Fitting a nanobody to a bacterial ASCH domain-containing protein

How does a binder hold a surface where acidic side chains lie among aromatic rings and exposed backbone? Carboxylates are costly to take out of water unless they find partners, while nonpolar patches favor being covered. This site on a bacterial ASCH domain-containing protein poses both problems at once.

The target sequence is: MIPEFVNGLRPLELGEPGELRSRLIDLIVNGNKRATAGALQWDYESGEPIEAVGEKFAVVGNNNEHVATIEITRVEVSRFADVPDEFALAEAEGDLTGDDFRESHLKFWNECGYDINDDSKIVLAYFELIEVHQ

The starting nanobody is: QVQLQESGGGLVQAGGSLRLSCAASGFTVSRLNIGWYRQAPGKEREFVAWIFVNGITKYADSVKGRFTISRDNAKNTVYLQMNSLKPEDTAVYYCARPPGLFSSKYLYWGQGTQVTVSS

Co-folded model of the target and the binder:
């Protein structure tokens, strides 16, 4: 069970538990994955604030334990059409360009019933690893 | 561990109704985008319905007007009410959610419940 807070921090769940979650956590711990995205209209409640610079998250492992802490270092709200190559590389999910990001995320979001077009607002949250816990 | 447990499937005659349940543990269903997919034998898994944190619901064209997605926060459960069922609705139905606060390209899946609609 993942509570609303883990050690006083909002939790960050990466994928389903198992091999996928382990691989995504490794990307953060290795410093390769330094960003994530959310669709402003679809992934936030009305009035919910987006991520803030300095905000910390508890990365949870395969047993929902607190395995790492990350801190938000930069937040931008971009049009879907304008998501840059820099972000795609920082997200470290296999996209090499903003066009790769658009193709893969449009496919995923359409599978989830999102209504995404060129003007849709995407929250681009960059972060860095603060601590790995044992 | 967060678990999504589907139930309510079964065998039903064409024109009948079923209500599927997706019981969640370890999180609050009103705080997540969550929905239903289905997979018929030999076919790819396809979208059925979503309920979003902003309160909007979305449906595949093939089920609009017949299926309704809803949530019951007191029971921490998402429902799929399926009316006017057709043999083409025969499939394993899965509930799914994106992980955590940050959106990603991955869904967290339940184990599925079989729906069989006989003619």
């Amino acid at each position: 069970m993942i509570p609303e807070f883990v050690n006083g921090l909002r939790p960050l769940e990466l994928g389903e538990p198992g091999e996928l979650r382990s691989r995504l956590i490794d990307l953060i711990v290795n410093g390769n994955k330094r960003a994530t995205a959310g669709a402003l209209q679809w992934d936030y409640e009305s009035g919910e604030p987006i991520e803030a610079v300095g905000e910390k998250f508890a990365v949870v492992g395969n047993n929902n334990e607190h395995v790492a802490t990350i801190e938000i270092t930069r937040v931008e709200v971009s049009r879907f059409a304008d998501v840059p190559d820099e972000f795609a590389l920082a997200e470290a999910e296999g996209d090499l360009t903003g066009d790769d990001f658009r193709e893969s995320h449009l496919k995923f979001w359409n599978e989830c019933g999102y209504d995404i077009n060129d003007d849709s607002k995407i929250v681009l949250a960059y972060f860095e690893l603060i601590e790995v816990h044992q | 561990q967060v678990q999504l447990q589907e139930s309510g499937g079964g065998l039903v005659q064409a024109g009948g109704s079923l209500r599927l349940s997706c019981a969640a543990s370890g999180f609050t269903v009103s705080r997540l985008n969550i929905g239903w997919y289905r997979q018929a034998p030999g076919k790819e898994r396809e979208f059925v319905a979503w309920i979003f944190v902003n309160g909007i619901t979305k449906y595949a064209d093939s089920v609009k007007g017949r299926f309704t997605i809803s949530r019951d926060n007191a029971k921490n459960t998402v429902y799929l009410q399926m009316n006017s069922l057709k043999p083409e609705d025969t499939a394993v139905y899965y509930c799914a959610r994106p992980p955590g606060l940050f959106s990603s390209k991955y869904l967290y899946w339940g184990q599925g419940t079989q729906v069989t609609v006989s003619s």

Every structure here is computed, and every effect comes from a model's assessment of the interface rather than from measurement. Numbering runs sequentially along each chain, not by an antibody scheme. Each design is compared with the template, the best design so far.

1. We begin with N54S, K58N and Y106S. In the binder's CDR2 loop, Asn54 hydrogen-bonds to the backbone of target Gln41, while Lys58 lies against target Trp42 and pairs with Asp115. In CDR3, Tyr106 touches target Leu20, Leu24 and Glu93. Is predicted binding up, down or flat? Down. The model cannot place this design reliably. Shorter side chains may fall short of their partners, but no single change can be blamed.

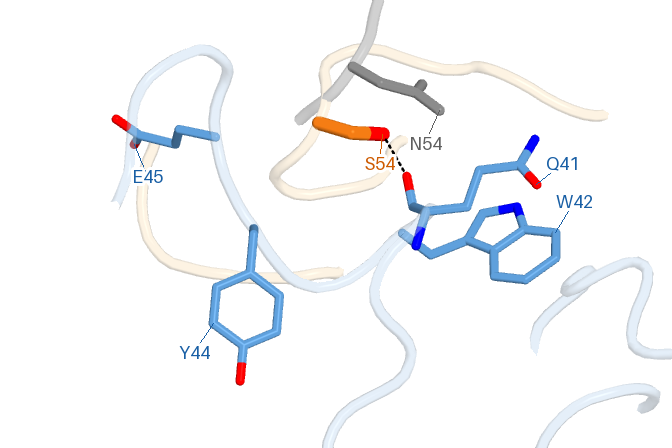
N54S near target Gln41 and Trp42, with the old side chain gray, the new one orange and target residues blue. These views use one predicted model apiece and draw its polar contacts as dashes; the text follows the consensus of the predictions, so the two can differ.

2. Next come F52M, P99Q and G100H. Binder Phe52 rests on target Trp42, Gly113 and Tyr114. In CDR3, Pro99 meets target Glu13 and Gly15, and the Gly100 backbone bonds to that same glutamate. Which direction does predicted affinity move? Downward. No dependable binding arrangement emerges, so the trouble could lie in either loop.

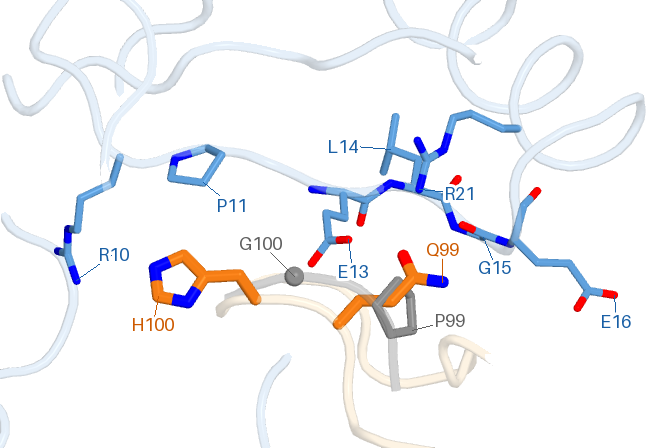
P99Q and G100H beside target Arg10, Glu13 and Gly15.

3. F52S alone removes the binder ring that covers target Trp42, Gly113 and Tyr114. Does it reduce affinity? Yes, predicted affinity decreases, and the binder's position becomes uncertain. Serine is probably too small and polar to stand in for phenylalanine against this aromatic patch.

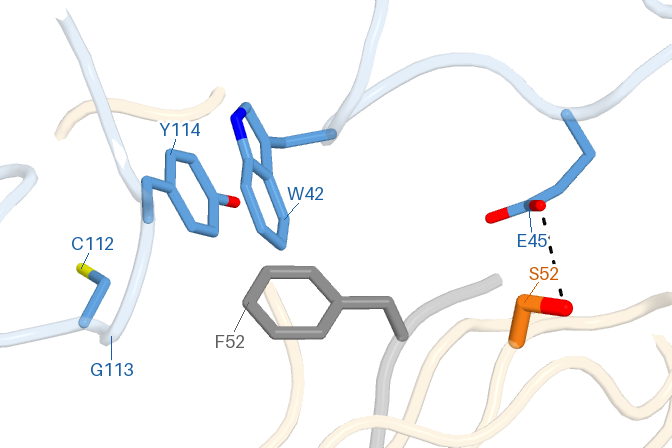
F52S with target Trp42, Gly113 and Tyr114.

4. N54W puts a large ring where the binder's asparagine bonds to the backbone of target Gln41. Up, down or flat for computed binding? Down, with no trustworthy structure to inspect. A compact amide plausibly suits this backbone contact, whereas tryptophan may struggle to fit with the same hydrogen-bond geometry.

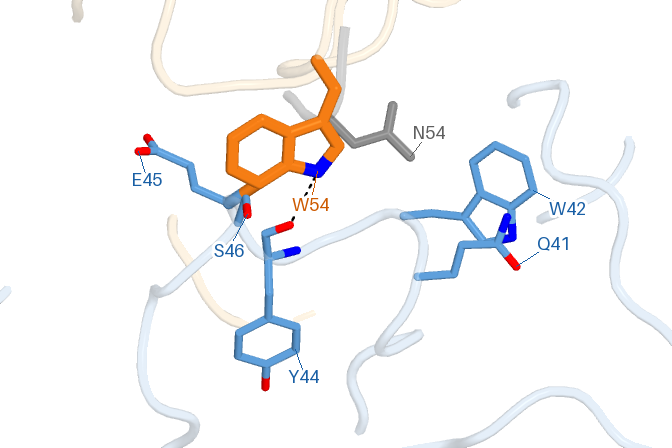
N54W near target Gln41, Trp42 and Tyr44.

5. L107V shortens a CDR3 side chain that lies against Phe108 and Cys112 on a target helix. Where does modelled affinity go? Downward. The new contacts are unresolved, but valine branches closer to the backbone than leucine and may lack the reach, although both are hydrophobic.

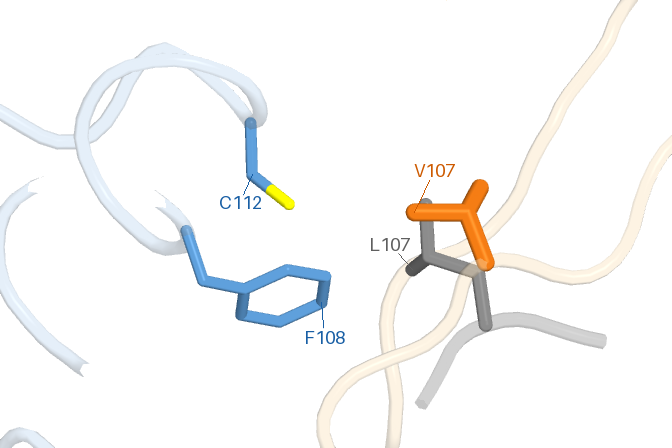
L107V opposite target Phe108 and Cys112.

6. Still on the starting template, consider R97K, L101P and Y108E. Binder Arg97 forms a salt bridge with target Glu13, Leu101 touches target Arg10 and Phe57, and Tyr108 covers target Glu16 and Pro17. Do these changes reduce affinity? No, predicted affinity increases, and all three enter the template. Lys97 has no steady partner, Pro101 meets target Glu13, and Glu108 sits against the like-charged target Glu16, none of which readily explains a gain. The binder shifts, however, and its Lys58 now bonds to the backbone of target Gly113. Proline may favor a useful loop shape, though its effect is not isolated.

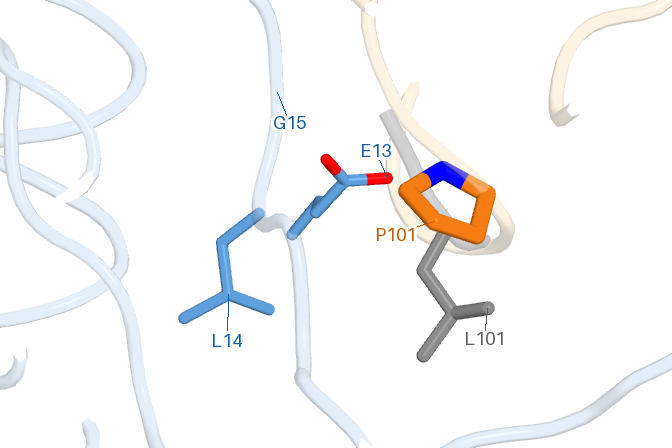
L101P near target Glu13, Leu14 and Gly15, with the old binder overlaid on the new pose.

7. Now take P99N, S104Y and L107Y, all in CDR3. Binder Pro99 touches target Gly15, Ser104 grazes target Glu93 and Phe108, and Leu107 leans on target Glu111. Is expected binding up, down or flat? Far down. The model finds no convincing placement. The added tyrosines might crowd the target helix, or the loss of proline might loosen the loop.

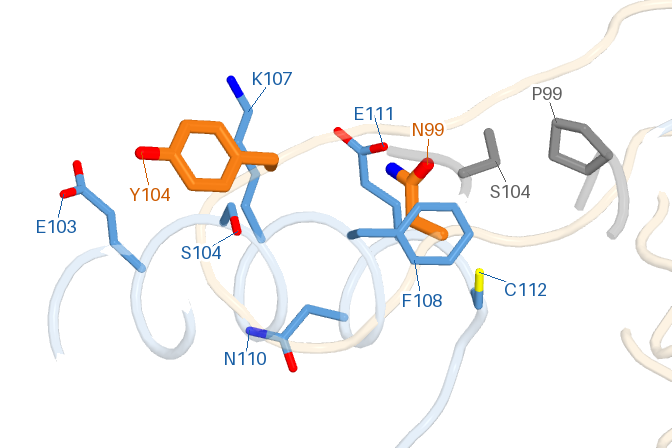
P99N and S104Y overlaid on the earlier pose, with target Lys107, Phe108 and Glu111.

8. F27N, W50K and F102I each replace an aromatic residue. Binder Phe27, in CDR1, has no lasting contact, Trp50 covers target Cys112, and Phe102 lies along the target strand at Thr36, Ala37 and Gly38. Which way does predicted affinity move? Sharply downward, leaving the complex poorly defined. Lost packing at binder position 50 or 102 is a reasonable guess, especially with a charge replacing the tryptophan.

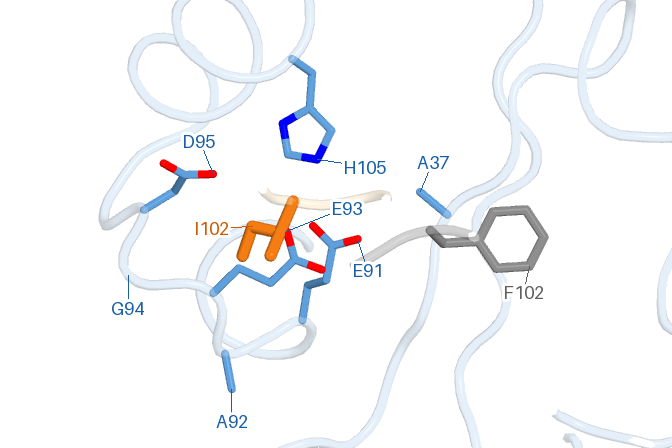
F102I overlaid on the earlier pose, with target Ala37, Glu93 and His105.

9. With G26A, F52L and S104G, the binder's aromatic contact with target Trp42, Gly113 and Tyr114 is altered again. Gly26 only brushes target Asn64, as binder Ser104 does target Glu93 and Phe108. Is affinity reduced? Yes, the prediction falls steeply, and no reliable pose results. Leucine may be a poor substitute for a flat ring, which would agree with F52S, but moving glycines also alters loop flexibility.

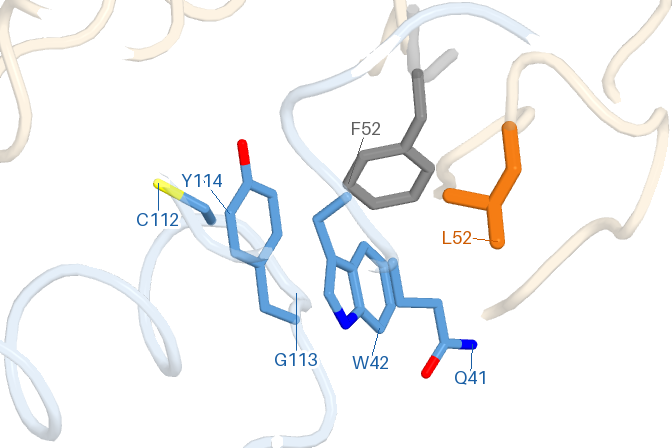
F52L beside target Trp42, Gly113 and Tyr114.

10. P99Y alone replaces the CDR3 proline that touches target Gly15. Up, down or flat for predicted binding? Far up, and Tyr99 joins the template. It spreads across target Glu13, Gly15, Glu16 and Pro17, suggesting that a broad ring covers this loop better than proline can. The binder also resettles: its Phe27 reaches target Ile2 and its Arg31 pairs with target Glu4, while its Lys58 loses the bond to target Gly113.

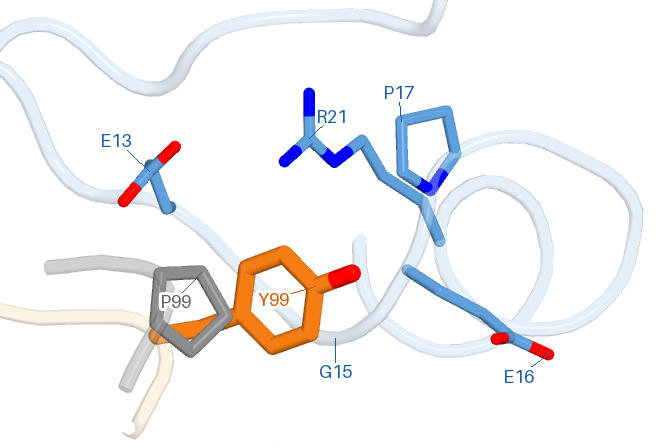
P99Y with target Glu13, Gly15, Glu16 and Pro17, the old binder overlaid on the new pose.

11. Consider V53R, K58N and P101L. Binder Val53 sits against target Asp43, Tyr44 and Glu45, Lys58 engages target Trp42 and Asp115, and Pro101 now touches target Leu12 and Phe57. Where does computed affinity head? Steeply downward, and the binding geometry is uncertain. Arginine looks suited to acidic neighbors, but its bulk, the loss of lysine's salt bridge or a freer CDR3 could outweigh that attraction.

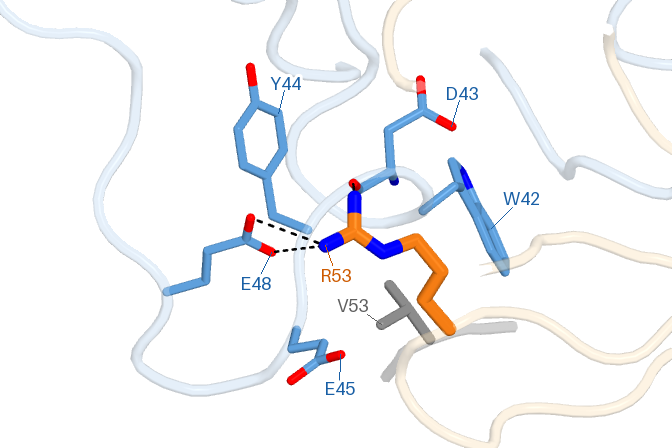
V53R near target Asp43, Tyr44, Glu45 and Glu48.

12. Y99P, S103G and Y106S all shrink CDR3 side chains. Binder Tyr99 covers the target loop from Glu13 to Pro17, Ser103 hydrogen-bonds to target Ala37, Asp43 and Trp109, and Tyr106 meets target Gly15 and Leu20. Does this reduce affinity? Yes, predicted affinity decreases. In a shifted complex, Pro99 moves to target Phe108, while Gly103 and Ser106 make only glancing contact. The loss probably reflects both missing rings and missing hydrogen bonds.

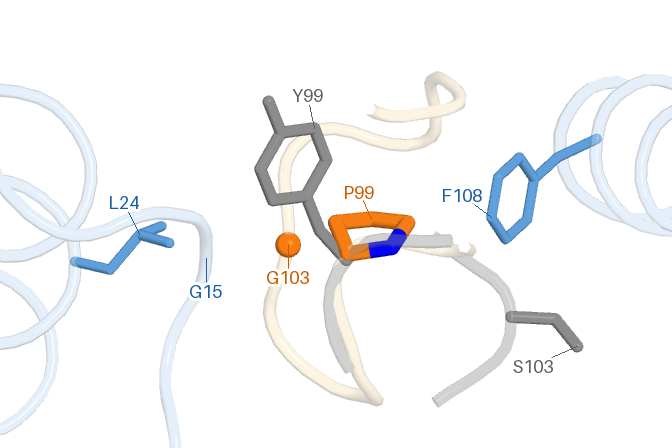
S103G and Y99P with target Gly15, Leu24 and Phe108, the old binder overlaid on the new pose.

13. F52N, V53F and Y99Q remove two rings and add another. Binder Phe52 occupies the patch around target Trp42, Val53 touches target Asp43 through Glu45, and Tyr99 lies on the target's Glu13 loop. Is modelled binding up, down or flat? Far down, with no credible arrangement. Polar amides may cover these surfaces poorly, and a ring at position 53 does not rescue the combination.

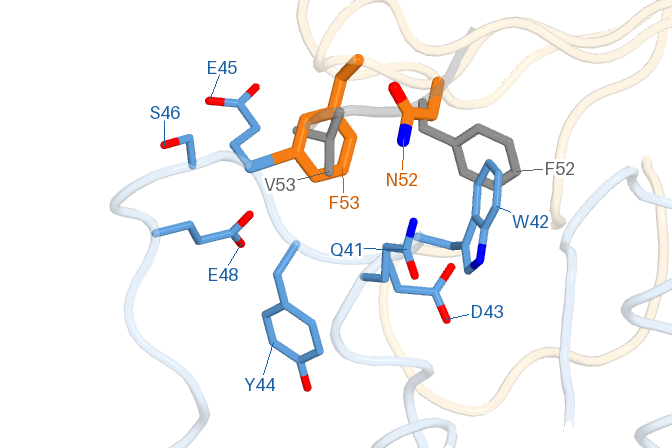
V53F and F52N beside target Trp42, Asp43, Tyr44 and Glu45.

14. V53R and Y99P now come with G100N. Binder Val53 and Tyr99 have the contacts just described, and Gly100 bonds backbone to backbone with target Glu13. Which direction does predicted affinity take? Sharply downward. Arg53 does form salt bridges with target Glu45 and Glu48 as the binder shifts. However, Pro99 scarcely reaches target Glu13, and Asn100 bonds to the backbone of target Pro11 instead. New charge pairs apparently cannot make up for a loosened hold on this loop.

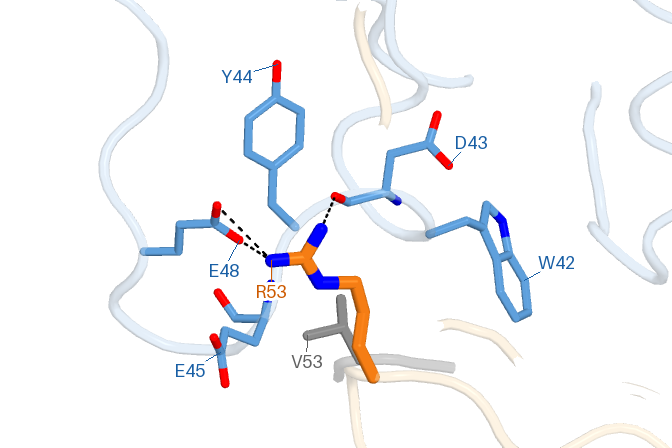
V53R among target Asp43, Tyr44, Glu45 and Glu48.

15. K97R and E108Y restore starting residues, alongside G100Y. Target Glu13 is central here: it now pairs with binder Lys97, bonds to the backbone of binder Gly100 and lies near binder Glu108. Do the changes reduce affinity? No, predicted affinity increases, and this design becomes the template. Arg97 keeps the salt bridge. Tyr100 preserves the backbone bond, lies against target Pro11 and Glu13, and hydrogen-bonds to target Arg10. Tyr108 finds no steady partner but removes a like charge. Added contact and relief of repulsion may both contribute.

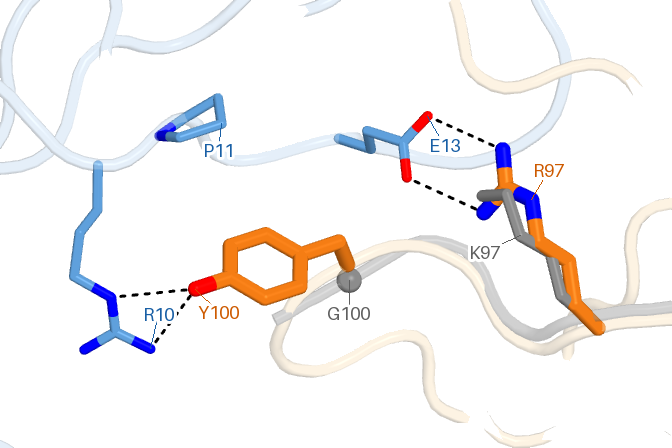
G100Y and K97R with target Arg10, Pro11 and Glu13.

16. Take K58N, Y100G and Y106S. Binder Lys58 bonds to target Gly113 and Asp115, Tyr100 engages target Arg10, Pro11 and Glu13, and Tyr106 covers target Gly15, Leu20 and Leu24. Up, down or flat for predicted binding? Far down. Asn58 and Gly100 keep their bonds to the target backbone, and Ser106 still touches target Gly15. Gone are the salt bridge to target Asp115, the ring contacts at position 100 and the cover over the target's leucines, suggesting that backbone bonds alone are not enough.

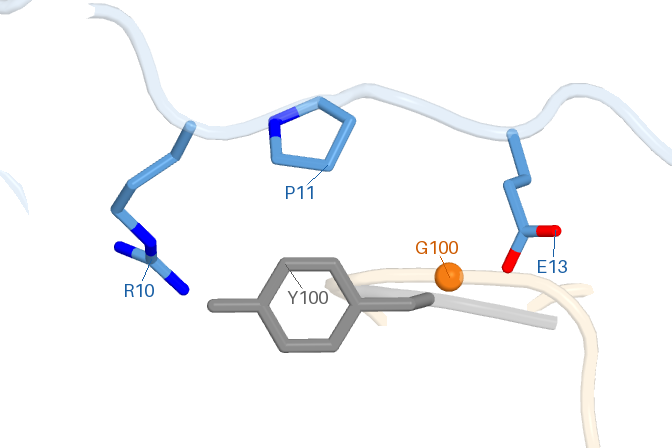
Y100G beside target Arg10, Pro11 and Glu13.

The best overall is design 15, which differs from the start by P99Y, G100Y and L101P. Its predicted binding is far better, although the modelled interface is only moderately confident.

Its sequence is: QVQLQESGGGLVQAGGSLRLSCAASGFTVSRLNIGWYRQAPGKEREFVAWIFVNGITKYADSVKGRFTISRDNAKNTVYLQMNSLKPEDTAVYYCARPYYPFSSKYLYWGQGTQVTVSS

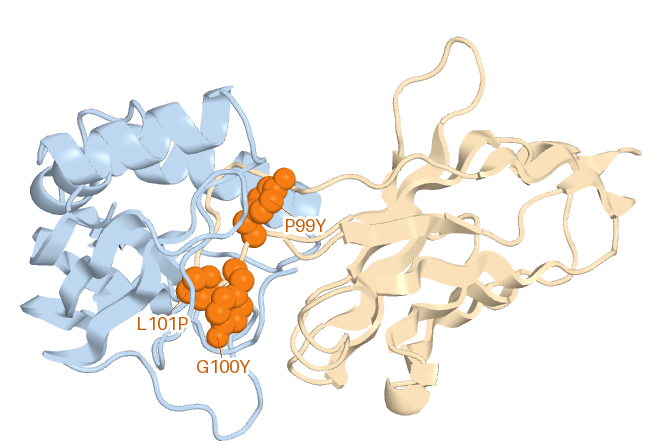
The whole final complex, with the target pale blue, the binder pale orange and side chains that differ from the start as orange spheres.

So what does this target want? The predictions favor a CDR3 that covers the target loop from Arg10 to Pro17, with tyrosines at binder positions 99 and 100, proline at 101 and a positive charge at 97 facing target Glu13. Of these, only Tyr99 is supported by an isolated change. Single changes also favor the binder's aromatic Phe52 against target Trp42 and Tyr114, its compact, polar Asn54 at the target backbone, and its Leu107 reaching the target helix.

Combined changes lend weaker support to keeping binder Lys58 near target Asp115, Tyr106 over the target's leucines, and rings at 50 and 102. The predictions argue against trimming these contacts to small polar residues, and perhaps against an acid at binder position 108. Although the site is acidic, they give no reason to trade aromatic packing for extra salt bridges.